The target is a winged helix-turn-helix transcriptional regulator from Alphaproteobacteria, possibly a single domain of the full protein. The site combines hydrophobic helical surfaces with polar loops and a stretch near the N-terminus. The starting binder was a 117-residue nanobody.

Target sequence: MTPKGVKAAEIASRIVAAVPDEKEFALLRKSWTVPILALTATPQRFSGIRSDLTTITDRALSASLVRLEEREWIKRDINMSERQPFPTYCAANTGIQINHAIDLRA

Starting nanobody: DVQLVESGGGVVQPGGSLRLSCVASGYTYGLAYTGWYRQAPGKEREKVAHIYRSGNTYYADSAKGRFTISRDESKNTVYLQMNSLRPEDTAAYYCRALDSDRKLFYWGQGTLVTVSS

Predicted starting complex, target first:
């Protein structure tokens, strides 16, 4: 018997106790929210997230990041460690707690 | 569906080493995320390390400096090299992956690691 996959949106239902209100739950249920939060436990470039989620479009990723930033579930920072600074995205606030819940619940 | 099969667990003495393998199959485009987790008796499951498809890695504090996660794409395998093992590392170790195409998370069945004198 092989283990069945669990949809990212279904994991959202299992962690609803970590999400305090209805608007935040609606964001959590969007198809790319949980995958993006899982990939931003450490700071990531747009291009890195895009590459890791091989089927996401640039438009979908951009829209998802805007929504997540608006709710402060992801923080956008400018990495200054290279000659050309570049933005990175990392789970923050409630996004950290959701990332933690992803790790604990299947 | 993605299938994850862990292997490489066993019984070792403190200070010993083990290499765990997680062989993945059944995906079309790739696994965005692969991680190693462990669950000791009576405790909650915890992340040990992960590797993103891009190659970026993360280690829990308990693993830093002793464990190394790596990926061999030609074999569809993610490894966890565990060195300097301690009795506290005794646990069932599980592989977990995210299939980015289907947006599904999968667990393997686990492999047991016992560290004892």
């Amino acid at each position: 018997m092989t283990p069945k996959g669990v949809k990212a949106a279904e994991i959202a239902s299992r962690i609803v106790a970590a999400v305090p209100d209805e608007k935040e739950f609606a964001l959590l249920r969007k198809s790319w929210t949980v995958p993006i939060l899982a990939l931003t436990a450490t700071p990531q470039r747009f291009s890195g997230i895009r590459s890791d989620l091989t089927t996401i479009t640039d438009r979908a990723l951009s829209a998802s990041l805007v929504r997540l930033e608006e709710r402060e579930w992801i923080k956008r920072d400018i990495n200054m460690s290279e000659r050309q600074p570049f933005p990175t995205y990392c789970a923050a606030n409630t996004g950290i707690q959701i990332n933690h819940a992803i790790d604990l619940r299947a | 569906d993605v299938q994850l099969v862990e292997s490489g667990g066993g019984v070792v003495q403190p200070g010993g080493s083990l290499r765990l393998s997680c062989v993945a199959s059944g995906y079309t485009y790739g696994l965005a995320y692969t991680g190693w987790y462990r669950q000791a008796p009576g405790k909650e499951r915890e992340k040990v390390a992960h590797i993103y498809r891009s190659g970026n890695t993360y280690y829990a504090d308990s693993a830093k400096g002793r464990f190394t996660i790596s990926r061999d794409e030609s074999k569809n395998t993610v490894y966890l090299q565990m060195n300097s093992l301690r009795p506290e590392d005794t646990a069932a170790y599980y592989c977990r992956a995210l299939d980015s195409d289907r947006k599904l998370f999968y667990w393997g069945q686990g492999t047991l690691v016992t560290v004892s004198s």

Every structure and binding outcome here was computed, not measured. Residues are numbered sequentially along each chain rather than by an antibody scheme, and all mutations are in the nanobody. Each candidate was built from, and compared with, the current lead, initially the starting design.

The first candidate, S100T/K103V/L104A, was predicted to destabilize binding. In CDR3, Ser100 had hydrogen-bonded to target Thr54 and Thr55, Lys103 had rested on target Ser31 and Trp32, and Leu104 had covered target Gly5 through Lys7. The mutant could not be placed reliably, leaving the cause unresolved.

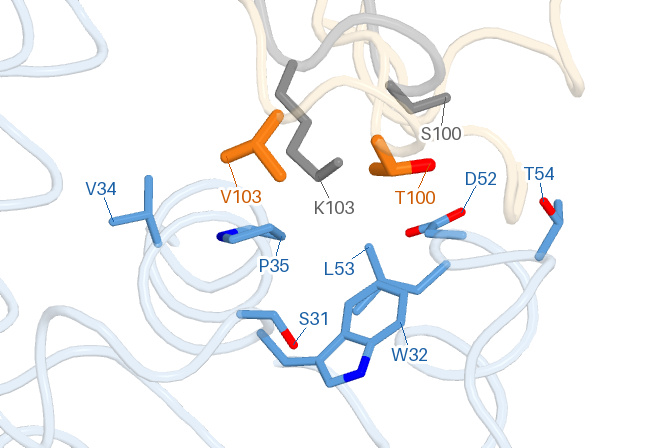
K103V and S100T near target Trp32 and Thr54, with old side chains gray, new ones orange and target residues blue. Throughout, dashed lines are the polar contacts of just the one model drawn; some don't hold up in repeat predictions, and the text doesn't count them.

According to the prediction, S54F/D101R made the nanobody worse at holding the target. Ser54 in CDR2 had hydrogen-bonded to target Asp52, which a phenylalanine side chain cannot do, while Asp101 in CDR3 had leaned on target Thr55. No dependable pose emerged, and either mutation could have been responsible.

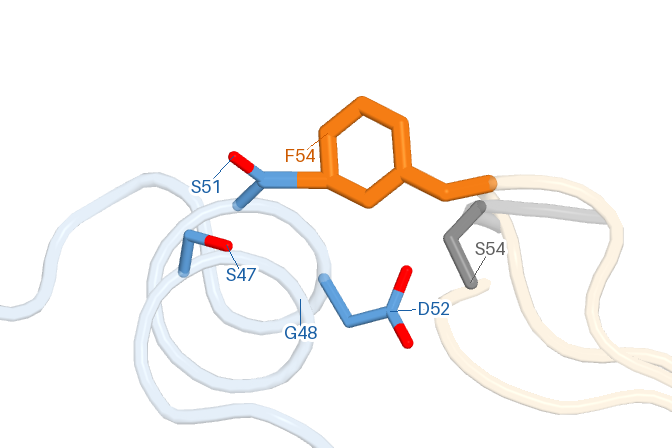
S54F beside target Ser51 and Asp52.

Following D101S/Y106H, the modelled complex was less stable. Both CDR3 side chains shrank, Asp101 beside target Thr55 and Tyr106 against target Lys4 and Gly5. Lost packing is plausible, but the new geometry was too uncertain to tell.

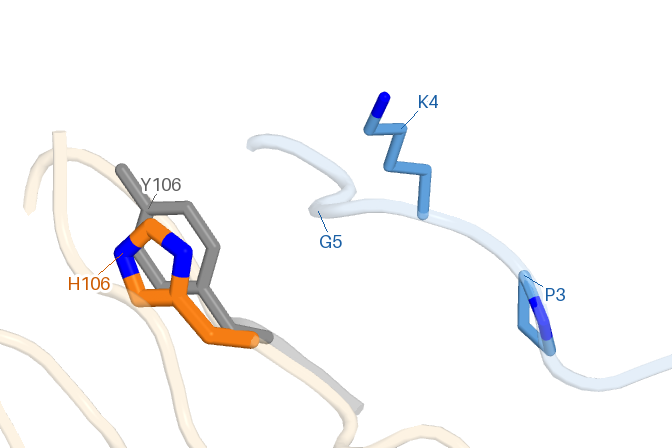
Y106H beside target Pro3, Lys4 and Gly5.

For Y52T/S100A, the predicted verdict was strongly stabilizing, and it became the current lead. Tyr52 in CDR2 had hydrogen-bonded to the target backbone from Ala38 to Ala41; threonine simply touched target Leu39. Ala100 kept its contact with target Leu53 but gave up serine's hydrogen bonds. Meanwhile, the nanobody's Arg53 gained a backbone hydrogen bond to target Asp52, so the smaller residues may have let CDR2 settle more comfortably.

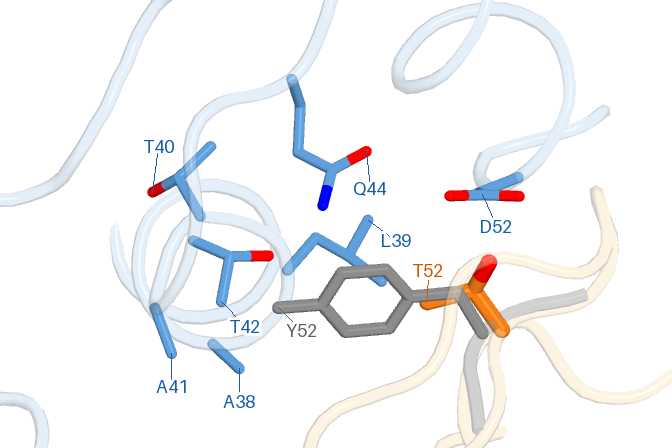
Y52T near target Leu39, Gln44 and Asp52.

T52N/A100Y left the nanobody with a much weaker predicted hold, and no credible pose. Asparagine put a more polar group by target Leu39, and tyrosine put a large ring where alanine had met target Leu53. Either could have spoiled the fit.

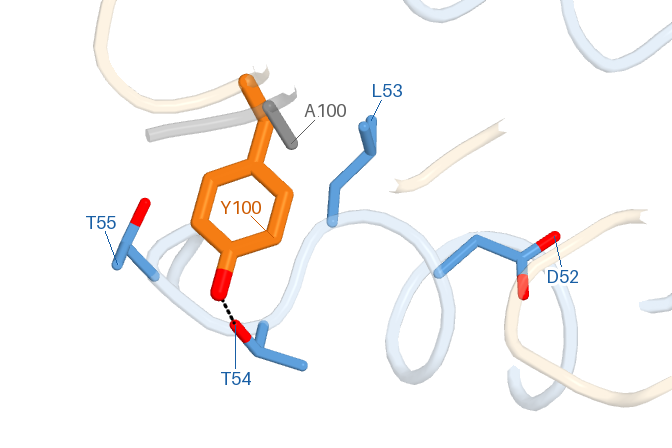
A100Y near target Leu53, Thr54 and Thr55.

After K103Q/L104E, the computed complex was about equally stable. Gln103 preserved the backbone pairing with target Ala8 and added a hydrogen bond to target Ser31, while Glu104 formed a salt bridge with target Lys7. These polar contacts may only have repaid the cost of shedding water. The current lead stayed.

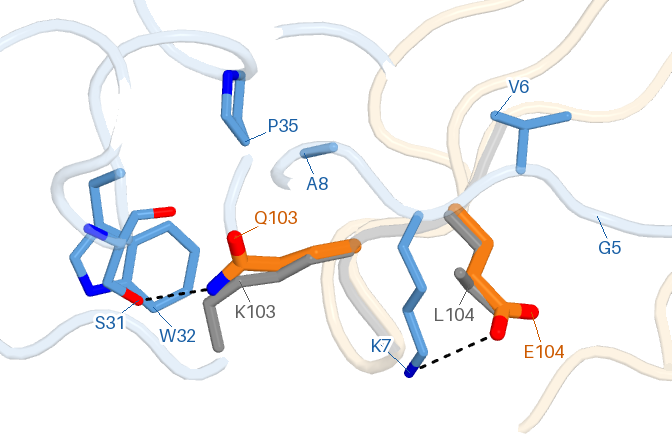
K103Q and L104E near target Lys7, Ala8, Ser31 and Trp32.

F105N was sharply destabilizing in the prediction. Phe105 in CDR3 had nestled among target Ala8, Ile11, Val34, Ala38 and Ile102, its backbone paired with target Val6. With asparagine there was no trustworthy pose, probably because a small amide is a poor filler for a hydrophobic pocket.

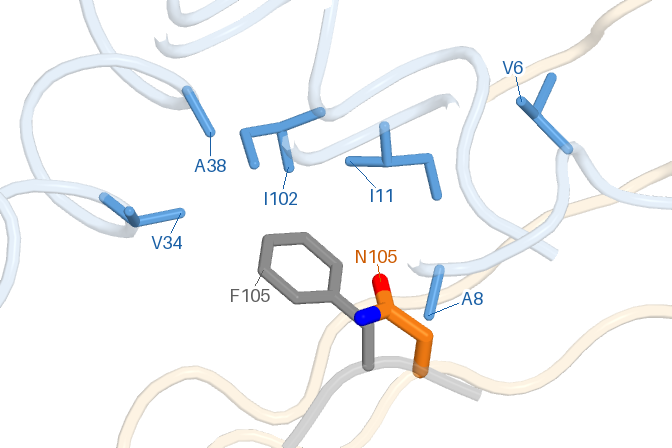
F105N among target Ile11, Val34, Ala38 and Ile102.

The model rated A32M far worse at holding the target. Ala32 in CDR1 had sat against target Asp52, whereas methionine touched target Leu53 instead. Although the nanobody's Thr52 gained a hydrogen bond to target Asp52, the longer side chain probably fitted this spot badly.

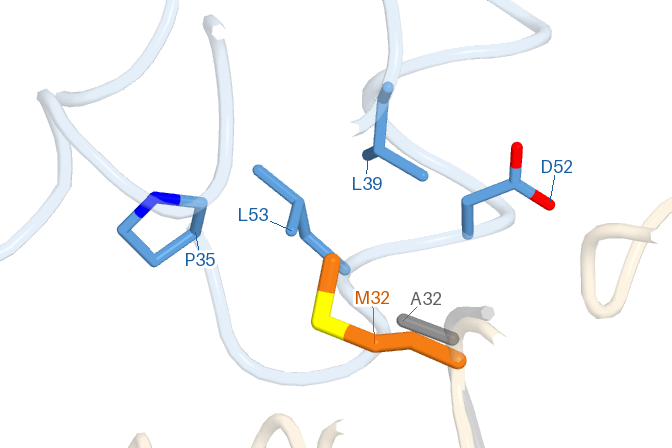
A32M near target Leu39, Asp52 and Leu53.

With Y33L, the predicted complex was more stable, making this the current lead. Tyr33 in CDR1 had only grazed the target, but leucine packed against target Ala38 and Leu39, a natural hydrophobic match. Elsewhere, the nanobody's Arg96 gained a salt bridge to target Asp103, and its Asp101 a hydrogen bond to target Thr54.

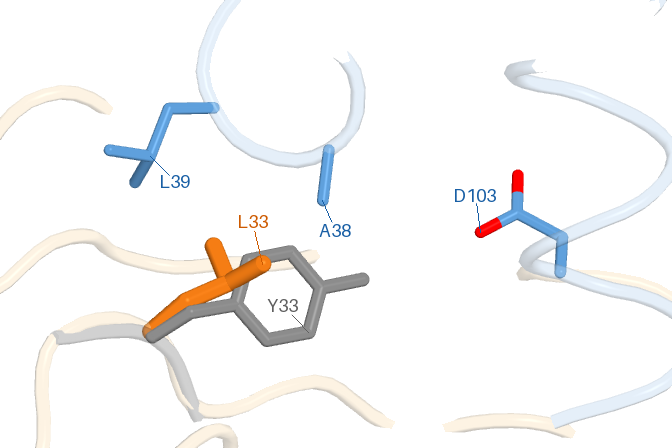
Y33L near target Ala38, Leu39 and Asp103.

The computed verdict on L33E/T52E/Y106F was heavily destabilizing, with no reliable placement. Two negative charges replaced side chains touching target Leu39, close to the acidic target Asp52. That seems a likelier cause than removing the hydroxyl from Tyr106, though the mutations were not separated.

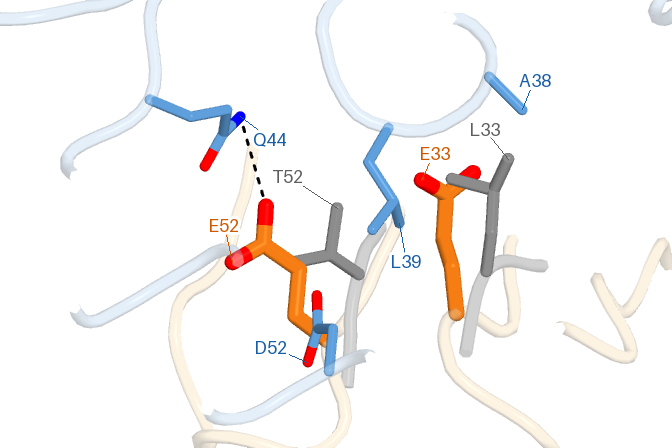
T52E and L33E near target Ala38, Leu39 and Asp52.

L33G was expected to weaken the hold greatly. Glycine removed the side chain that had covered target Ala38 and Leu39, and no convincing pose remained. Lost hydrophobic packing is the simplest reading, perhaps compounded by a floppier backbone.

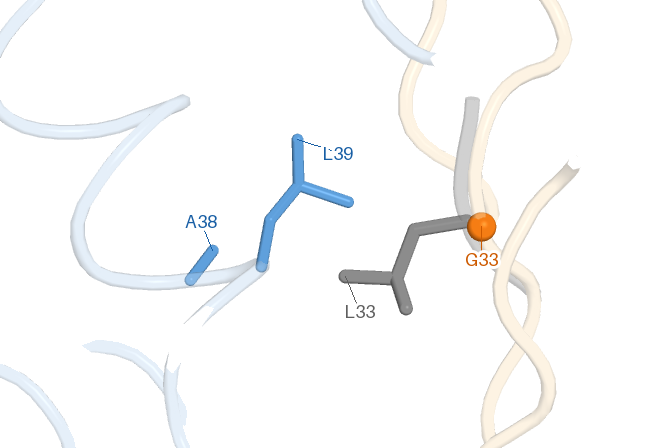
L33G, laid onto the earlier design's pose, beside target Ala38 and Leu39.

Following A32S/Y106D, the complex was computed to be less stable. Ser32 still touched target Asp52, but Asp106 hardly reached the target where tyrosine had lain against target Lys4 and Gly5. The nanobody's Leu104 also lost touch with target Gly5. This points toward the missing ring without clearing the serine.

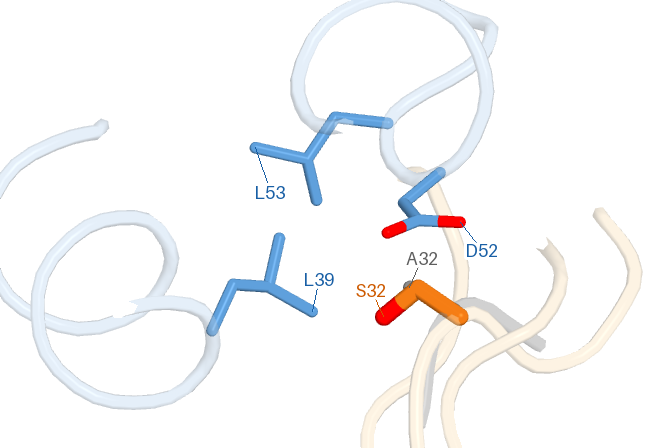
A32S near target Leu39, Asp52 and Leu53.

A32Q came out as strongly destabilizing in the model. Glutamine kept the contact with target Asp52, but the nanobody's Arg53 lost its grip on target Asp52 and Thr54. As with methionine, position 32 seemed short of room for a long side chain.

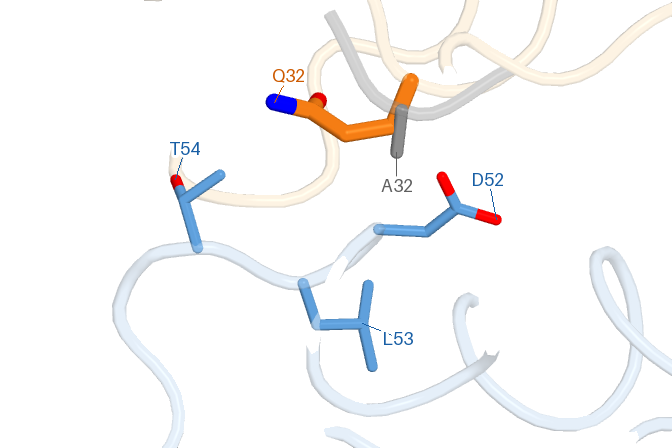
A32Q near target Asp52, Leu53 and Thr54.

By prediction, F105P made the nanobody worse at holding the target. Proline lacks both the aromatic ring and a backbone NH, and the pocket contacts and the pairing with target Val6 disappeared. The pose shifted, and a new salt bridge from framework Glu44 to target Arg14 evidently did not compensate.

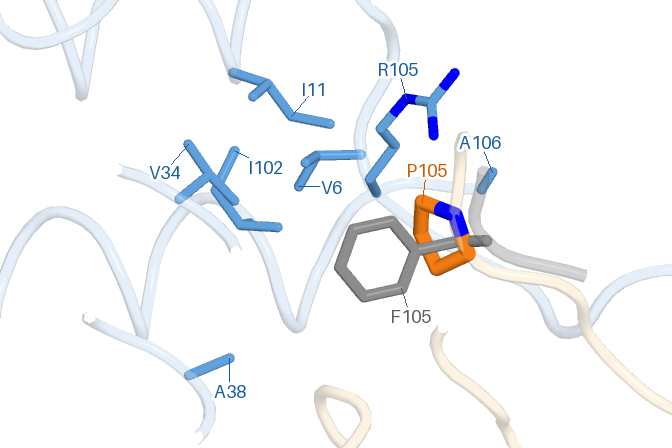
F105P near target Val6, Ile11, Ile102 and Arg105.

Y29N left the modelled complex about as stable as before and was not kept. In the current lead, this CDR1 tyrosine only brushed target Thr54, and asparagine did the same, so little seemed to be at stake.

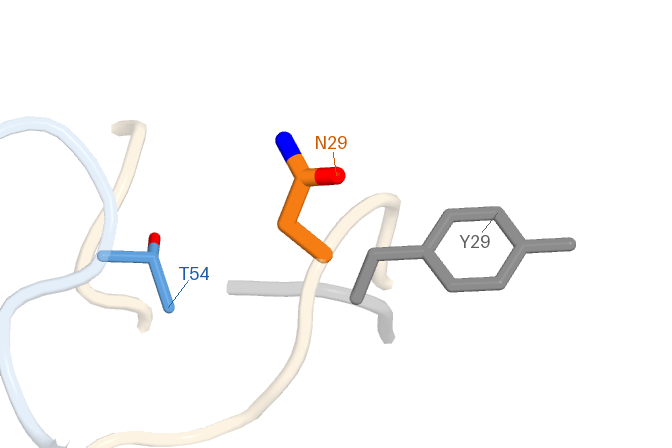
Y29N beside target Thr54.

Y29N/N56S/D101N was predicted to stabilize binding and became the current lead. Ser56 in CDR2 retained the hydrogen bond to target Gln44, and Asn101 retained the contacts with target Thr54 and Thr55 without aspartate's charge. Since Y29N alone had been neutral, one or both of the other mutations probably mattered, but the contacts do not explain the gain.

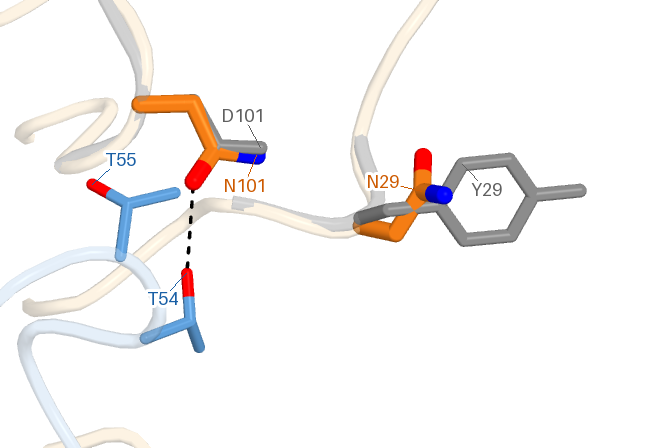
D101N and Y29N near target Thr54 and Thr55.

T52Y/A100T/L104A weakened the predicted hold. The restored Tyr52 hydrogen-bonded to target Leu39, Thr42 and Gln44, and Thr100 to target Thr54 and Thr55. However, the nanobody's Ser54 lost a hydrogen bond to target Asp52 and its Ser56 lost one to target Gln44, while Ala104 no longer reached target Gly5 or Val6. The new bonds apparently came at their neighbors' expense.

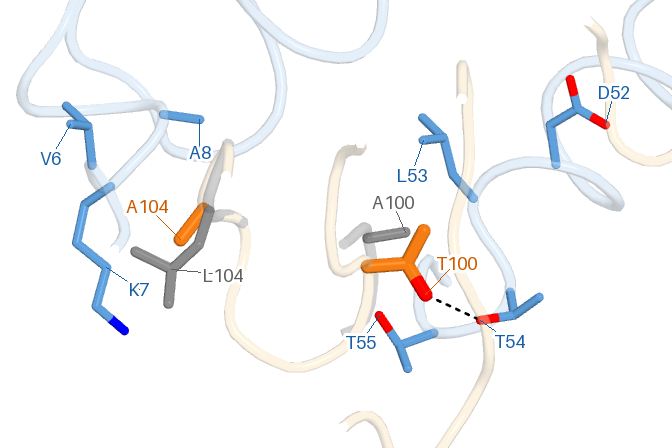
A100T and L104A near target Val6, Lys7, Thr54 and Thr55.

After A100S, computed stability was essentially unchanged, and the current lead stayed. Serine touched target Leu53 as alanine had, without recovering its original hydrogen bonds. This hints that Y52T drove the earlier gain from Y52T/S100A, although the surrounding sequence had since changed.

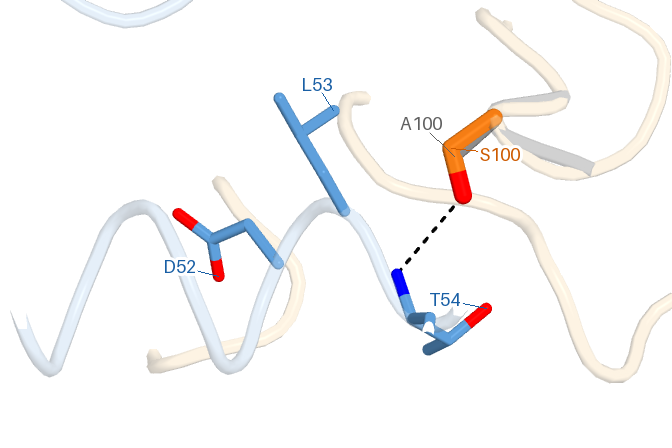
A100S near target Asp52, Leu53 and Thr54.

The prediction for H50V/N101Q/F105M was severely destabilizing. Val50 in CDR2 lost histidine's light contact with the target, and Gln101 lost the hydrogen bond to target Thr54. Met105 kept the backbone pairing with target Val6 but no longer reached target Val34 or Ala106. A less well-filled pocket may have contributed, though no single mutation can be blamed.

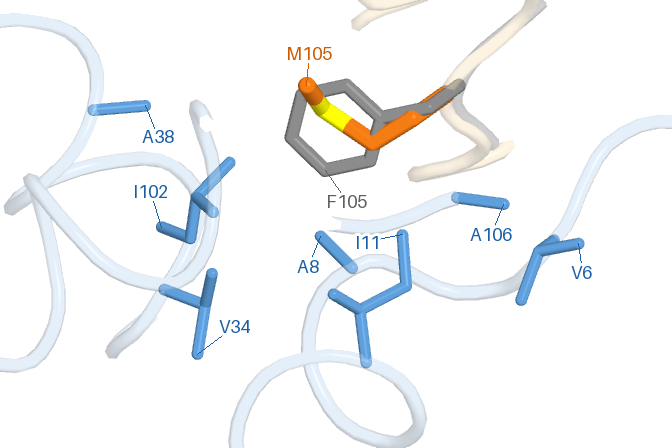
F105M among target Val6, Ile11, Val34 and Ile102.

The best design overall carried Y29N/Y33L/Y52T/N56S/S100A/D101N. It was predicted to bind far better than the starting nanobody, with a confidently modelled interface.

Final nanobody: DVQLVESGGGVVQPGGSLRLSCVASGYTNGLALTGWYRQAPGKEREKVAHITRSGSTYYADSAKGRFTISRDESKNTVYLQMNSLRPEDTAAYYCRALDANRKLFYWGQGTLVTVSS

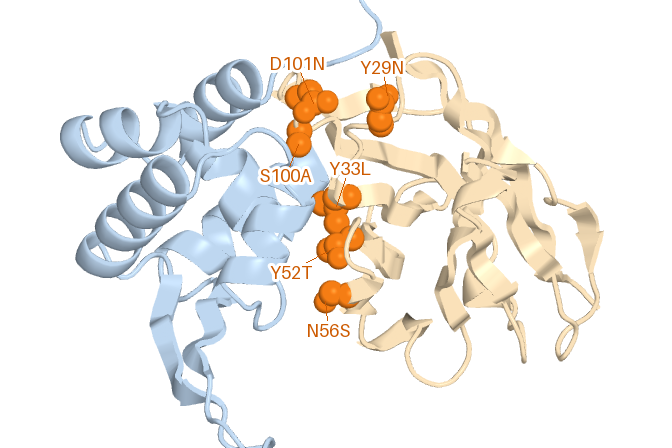
The whole final complex, with the target pale blue, the nanobody pale orange and side chains that differ from the start as orange spheres.

For this target, the predictions favor hydrophobic anchors surrounded by compact side chains. On the nanobody, that means phenylalanine at 105 for the pocket around target Ile11, Val34 and Ile102, leucine at 33 against target Ala38 and Leu39, and probably tyrosine at 106 along target Lys4 and Gly5. They favor alanine at 32, threonine at 52, and alanine or serine at 100.

The best model also keeps Ser54, Ser56 and Asn101 as small polar partners for target Asp52, Gln44 and Thr54, respectively. Its Lys47 and Arg96 form salt bridges with target Asp103, and the backbone at 103 and 105 pairs with target Ala8 and Val6. Position 29 appears tolerant, as do 103 and 104 for the polar pair tried.

The predictions argue against long side chains at 32, stripping away the anchors at 33 or 105 and, more tentatively, putting acids beside target Leu39. Extra hydrogen bonds did not by themselves improve predicted binding, so each is best weighed against the contacts it displaces.